Side-chain replacements in a minibinder for a 4'-phosphopantetheinyl transferase domain

An arginine stands out on one strand of the target, a 4'-phosphopantetheinyl transferase domain-containing protein: its long, charged side chain comes just before a run of small alanines and a valine. Structures and outcomes here are computed, not measured, with each effect judged by comparing predicted interfaces.

Target sequence: MTHCPGLRAAAVASSSAFGGIGIDAEPHEVLPPEAVELILLPAEQQAVAQLEAEDPSIAWHKLIFSAKESVFKTWFPLARKWLDFLECEITIDQQARTFSAHLLRTDTLHQGVDLSQITGTWMAEGPVGQGLLATAITVRSN

Starting sequence of the 66-residue binder: VKNTVFVFKEGDVIIYLLIFVDKNLDKVEELIKLSDKEAIEELQKLHGITIEGAEDDKVVGYLELN

Folding the sequences together gives this model.
């Protein structure tokens, strides 16, 4: 650990039987513009424009980044393979505070878990510039 | 950043994500050495919360974020 800004967290769950879990939290800040093309698909960039028009207090690009981090954290323990940011398409449901992830791959069944369509939840603290964003995914084991 | 708690509910699963502030970052090293029950008791104290069903809950993991 250094003196640089960093976050540490503990995750506690009320149930033990998961096929996979992925959790991420980020500072609620604007995603650097140079990172947008590396992380968001064109369709996601268009969707963010509409989300921003409806609620500019949320850093929607950063939220998509967090969602993709949660997807990777769910994916990697099961697949043991690389997953690129641009191989995952996030769709945010603003009102339900959920998101879905569609994996742009064909090899999505691992250890009996189908990862082709994943759902999760998100939360935002404060307006952009304050607090944290967080995303979480659970997948059932079979 | 303050000690923040996010509570995610998905079906019958509740996930508490307990964020540490800078001055409590070293507490993670201590928590890792504890049993799940002991760690959850300390987490409730540090964050000033009651975790629902704490007796049966498990520490899913410790995260280094950003």
């Amino acid at each position: 650990m250094t003196h640089c800004p960093g976050l540490r967290a503990a995750a506690v769950a009320s149930s033990s039987a998961f096929g996979g879990i992925g959790i991420d939290a980020e500072p609620h800040e604007v995603l650097p513009p140079e990172a947008v093309e590396l992380i968001l698909l064109p369709a996601e960039q268009q969707a963010v424009a509409q989300l921003e028009a409806e609620d500019p207090s949320i850093a929607w690009h950063k939220l998509i980044f967090s969602a993709k981090e949660s997807v990777f954290k769910t994916w990697f323990p099961l697949a043991r393979k690389w997953l690129d940011f641009l191989e995952c398409e996030i769709t945010i449901d603003q009102q339900a505070r959920t998101f879905s992830a569609h994996l742009l791959r064909t090899d999505t069944l691992h250890q009996g878990v189908d990862l082709s369509q994943i759902t999760g939840t998100w939360m935002a603290e404060g307006p952009v510039g304050q607090g944290l964003l967080a995303t979480a995914i659970t997948v059932r084991s079979n | 950043v303050k000690n923040t708690v996010f509570v995610f509910k998905e079906g019958d699963v509740i996930i508490y994500l307990l964020i540490f502030v800078d001055k409590n970052l070293d507490k993670v090293e201590e928590l890792i050495k504890l049993s799940d029950k002991e760690a959850i008791e300390e987490l409730q104290k540090l964050h000033g919360i009651t975790i629902e069903g704490a007796e049966d809950d498990k520490v899913v993991g410790y995260l280094e974020l950003n």

The arginine is target R8. The binder's second and third strands form backbone hydrogen bonds along the target strand that carries it, while the binder's first strand lies against the region around target M123 and A134. Each step makes one replacement in the parent sequence, the best-ranked binder up to that point.

L18V, in the binder's second strand, ranks worse than the starting sequence. The leucine makes a backbone hydrogen bond with target A10 and rests against target V12, whereas the valine variant cannot be placed reliably on the target. A shorter, beta-branched side chain may fill this space less well. Leucine stays.

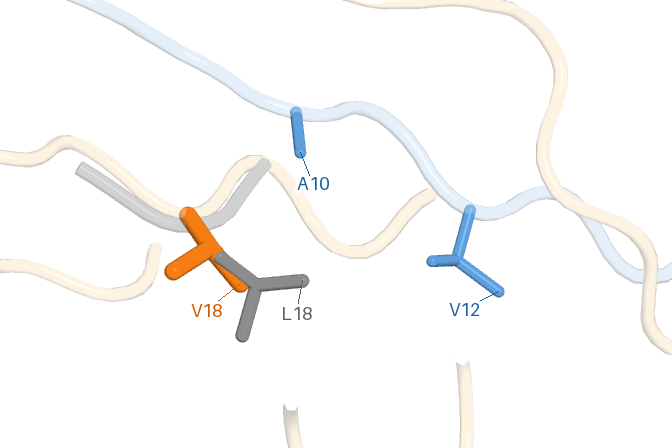
L18V beside target A10 and V12, with the old side chain in gray, the new one in orange and target residues in blue. In every panel, a dashed line is a polar contact in that particular model; the text follows the consensus of the predictions, so the two can differ.

D12N leaves the ranking about where it was. This loop aspartate only grazes target S14, and asparagine finds no lasting partner, which suggests that the charge matters little here. Elsewhere, binder E10 gains a hydrogen bond to target T119 and binder L18 loses contact with target V12. The parent sequence is unchanged.

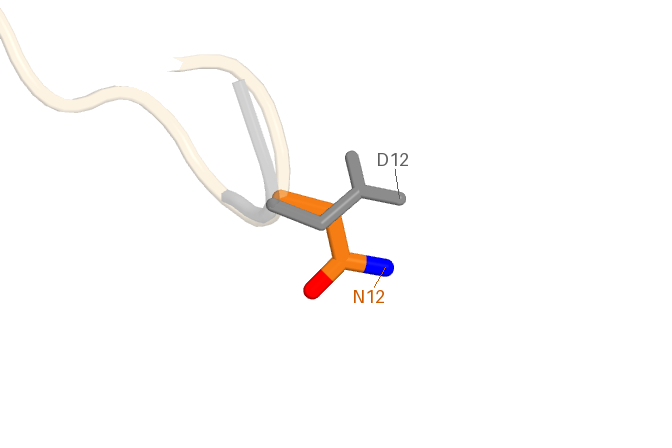
D12N, with no target residue near enough to be drawn.

L63F, in the third strand, ranks far better. Both residues pair through the backbone with target A9 and pack against it, but the ring touches target A11 where leucine touched I23. Binder D22 also gains a backbone hydrogen bond with target G6. Alanines leave room above a strand, and a broad ring plausibly covers that shallow surface better. F63 enters the parent sequence.

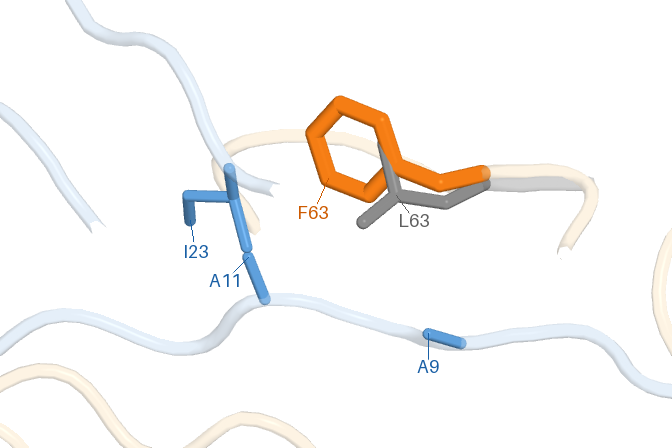
L63F with target A9, A11 and I23.

E10K is computed to be highly unfavorable. In the parent sequence, this first-strand glutamate lies against target G120, T121 and T138 and hydrogen-bonds to the backbone and side chain of T121. With lysine, no dependable complex is predicted. Its positive amine cannot accept hydrogen bonds as a carboxylate does, a likely cause of the loss. E10 is retained.

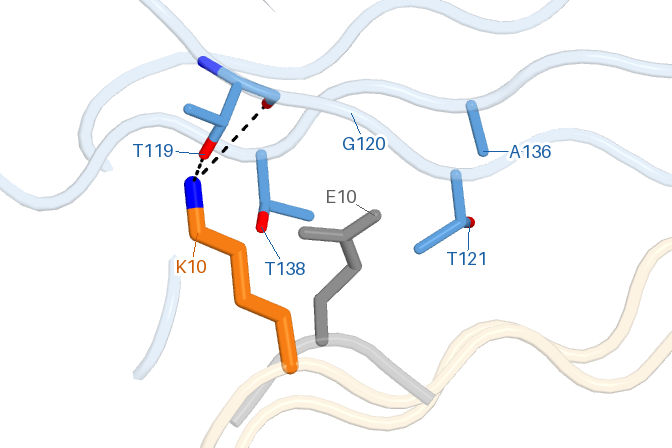
E10K near target G120, T121 and T138.

L17Y ranks far worse and is discarded. From the second strand, leucine reaches a nonpolar patch formed by target A9, A11 and I23. The tyrosine variant has no well-defined position on the target, perhaps because the patch accommodates neither a long, rigid ring nor a buried hydroxyl.

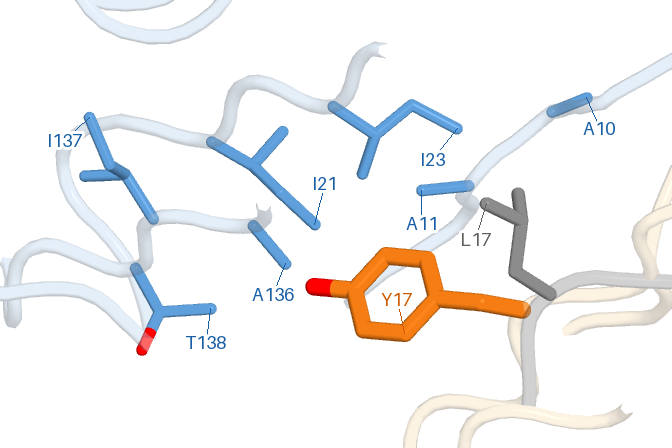
L17Y among target residues including A11, I21 and I23.

L18F makes no appreciable difference to the ranking. Phenylalanine preserves both the backbone bond with target A10 and the packing against target V12. Taken with the valine result, this suggests that the position tolerates added bulk more readily than a short, branched side chain. The parent sequence keeps leucine.

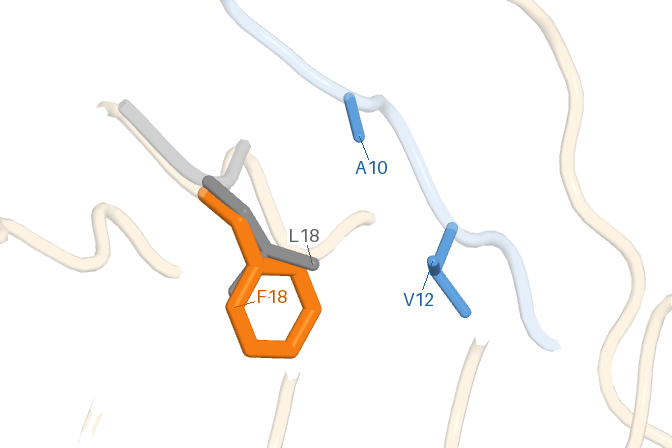
L18F next to target A10 and V12.

V28Y, in the first helix, is computed to be unfavorable. Valine touches target R8, and tyrosine extends that contact to A9. However, binder E10 loses a hydrogen bond to target T121, and binder L18 and I19 lose packing on the target strand. The larger ring may gain its contact by displacing others, and V28 is kept.

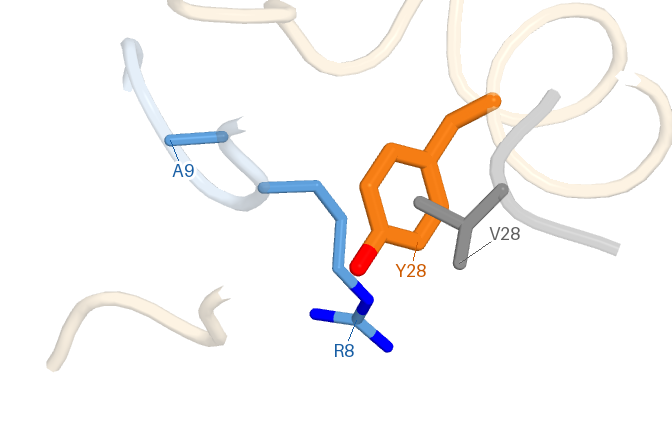
V28Y with target R8 and A9, the old binder superimposed on the new pose.

L17V ranks level with the parent sequence and is not adopted. Valine still reaches target I23 but gives up leucine's contacts with target A9 and A11. Set beside tyrosine, it suggests that a modest aliphatic group is enough here and that overfilling the space costs more than underfilling it.

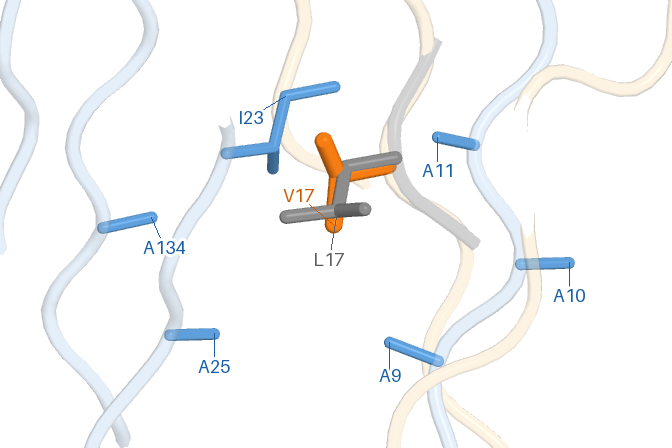
L17V near target A9, A11 and I23.

With F20M, the design ranks worse. The second strand keeps its backbone bond to target R8, and both side chains lie against that arginine, but methionine touches target A10 instead of A9. Binder E64 also stops packing on R8. A flat ring may support the arginine better than a flexible chain can, and F20 remains.

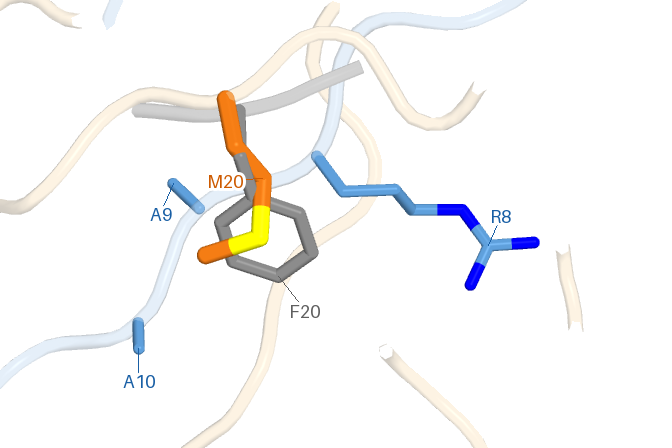
F20M alongside target R8, A9 and A10.

F8K ranks far below the parent sequence. This first-strand phenylalanine covers target T121 to M123 and A134 to A136, and the lysine variant yields no trustworthy arrangement of the two proteins. The likely cost is twofold: broad ring packing disappears, and a charge faces a largely nonpolar surface. The replacement is dropped.

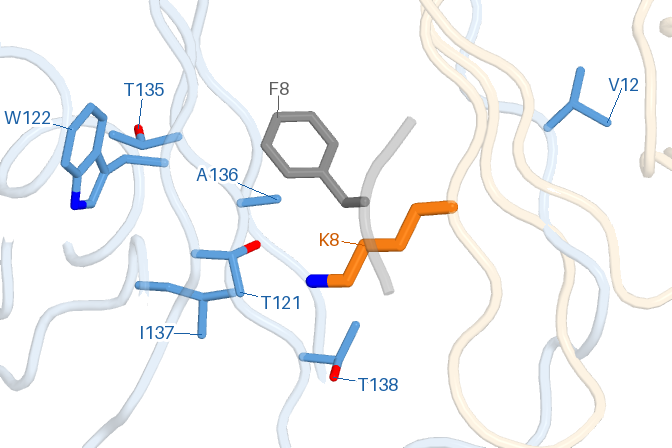
F8K laid onto the earlier design's pose, with target residues including T121, W122, T135 and A136.

T4K is computed to be unfavorable. The loop threonine hydrogen-bonds to target E125 and touches target L132. Lysine forms a salt bridge with E125 but leaves L132, and binder I14 loses its backbone bonds to target S14. The new charge pair apparently does not repay those losses, so threonine stays.

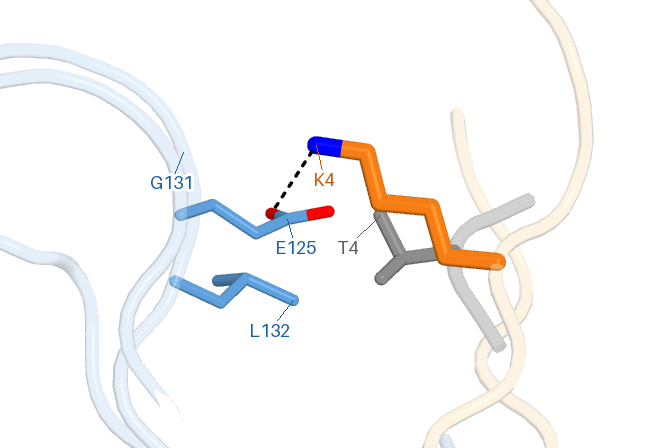
T4K with target E125, G131 and L132.

Y62G ranks far worse. Tyrosine in the third strand sits against target A10, while the glycine variant cannot be positioned with confidence. Glycine removes the side chain and also favors strand structure poorly, so either lost packing or a loosened strand could be responsible. Y62 is retained.

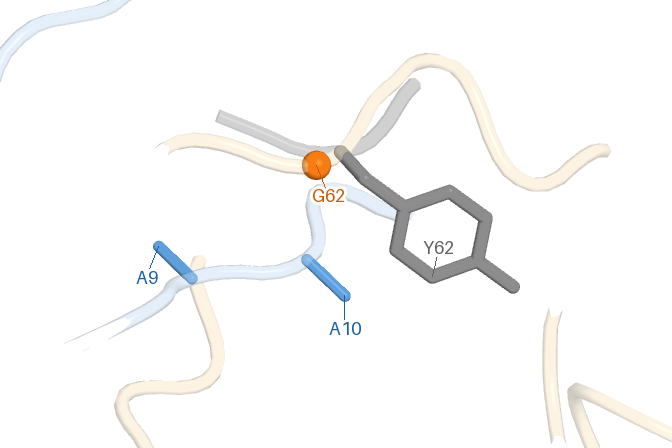
Y62G beside target A9 and A10.

N66L, at the binder's C terminus, is computed to be neutral. Asparagine brushes target H3, C4, A25 and E26, and leucine makes similarly faint contact with target E26 and P27. A nonpolar group probably earns little where it is hardly buried. The parent sequence stands.

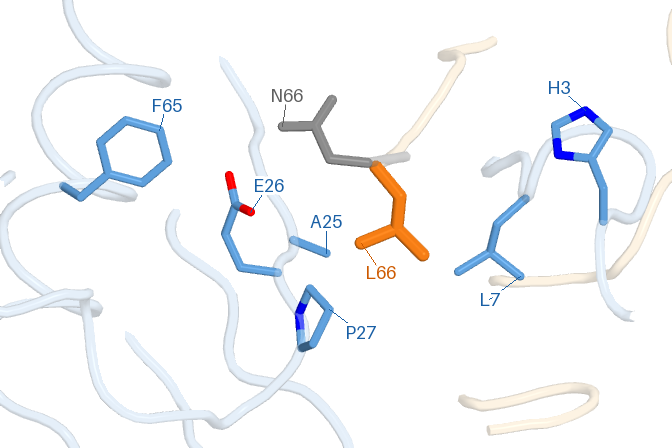
N66L near target H3, A25, E26 and P27.

D57F is computed to be highly favorable. Old and new side chains lie on the same target residues, V12, A13 and S14, so the gain may come from chemistry: a ring can cover this mostly nonpolar stretch without the cost of stripping water from a carboxylate. Binder I15 also gains packing on target I23, and binder Y16 on target V12. F57 is carried forward with F63 in the third strand.

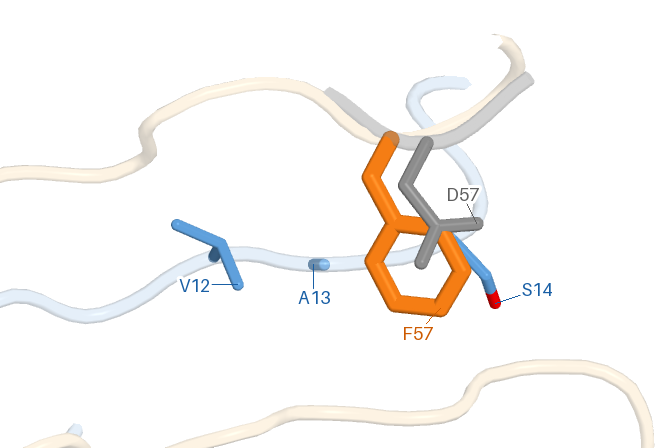
D57F against target V12, A13 and S14.

E64D ranks worse than this new parent sequence. The third-strand glutamate both packs against target R8 and forms a salt bridge with it. Aspartate, one methylene shorter, keeps only the salt bridge, and binder D22 loses its backbone bond with target G6. Reach seems to matter beyond charge alone, and E64 stays.

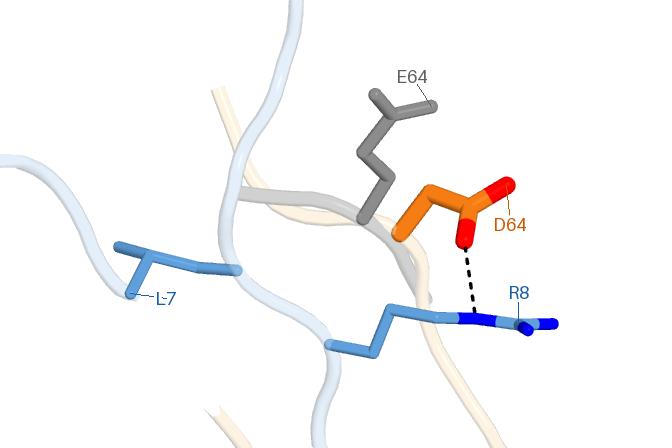
E64D with target L7 and R8.

L65V ranks better and joins the parent sequence. This loop position keeps its backbone bond with target L7 and its packing on target L7, R8, A9 and A25. Valine gives up target L132 but meets target E26 and P27, suggesting that its compact shape settles more closely against that stretch.

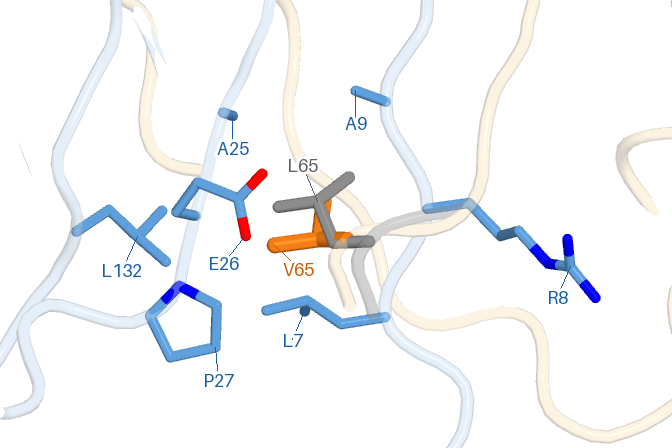
L65V among target residues including L7, A25, E26, P27 and L132.

I15L, in the second strand, is computed to be unfavorable. Isoleucine contacts target I21 and I23, whereas leucine keeps I23 but trades I21 for target A11 and A13. The hydrogen bond from binder E10 also moves from target T121 to T138. Since the two side chains are the same size, their branching probably explains the difference. I15 is kept.

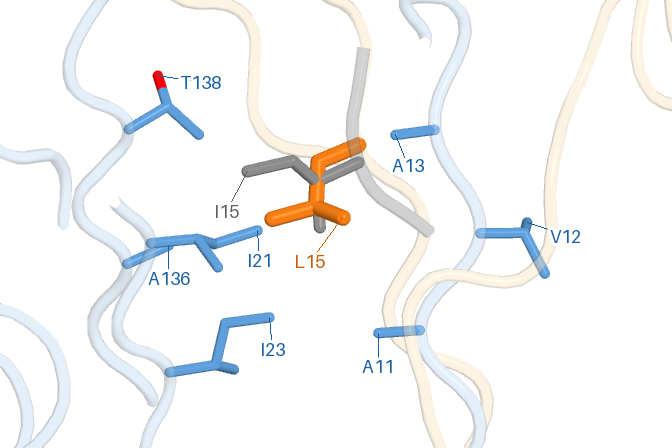
I15L near target A11, A13, I21 and I23.

F57Y ranks about the same as the parent sequence. Tyrosine covers target V12, A13 and S14 just as phenylalanine does, and its hydroxyl adds no hydrogen bond to the target. The shared ring appears to be the useful feature, and phenylalanine remains.

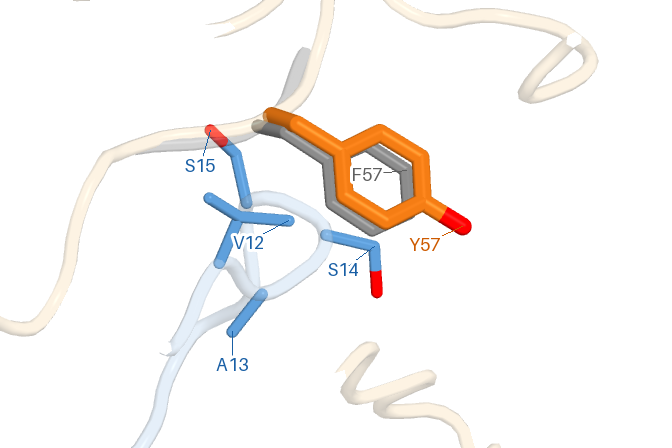
F57Y with target V12, A13, S14 and S15.

The best design overall carries D57F/L63F/L65V. It ranks far better than the start, and its interface is predicted with confidence.

Final sequence: VKNTVFVFKEGDVIIYLLIFVDKNLDKVEELIKLSDKEAIEELQKLHGITIEGAEDFKVVGYFEVN

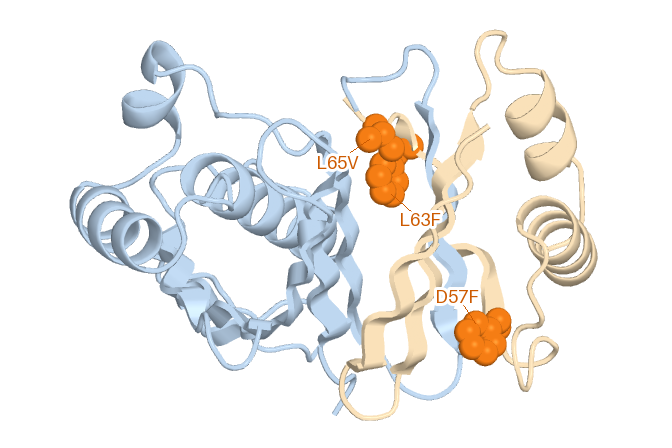
The final complex, with the target in pale blue, the binder in pale orange and the side chains that differ from the start as orange spheres.

The predictions favor a binder that pairs its backbone along target G6 to S15 and covers the small side chains there with larger nonpolar ones. Aromatic rings suit binder position 57, over target V12 to S14, and position 63, over target A9. Binder F20 and Y62 cover the same strand, and binder F8 covers the patch around target M123 and A134. Aliphatic positions in the binder depend on shape: isoleucine is favored at 15, leucine or valine at 17, and valine at 28 and 65, while 18 accepts leucine or phenylalanine. Among polar residues, the predictions prefer glutamate at 10 facing target T121, glutamate at 64 against target R8, and threonine at 4 near target L132.

They disfavor lysine at binder positions 4, 8 and 10, tyrosine at 17 and 28, glycine at 62, and even the conservative replacements I15L, L18V, F20M and E64D. The replacements tried at the loosely engaged positions 12 and 66 change little. The largest computed gains come from placing rings over the target's alanine-rich strand.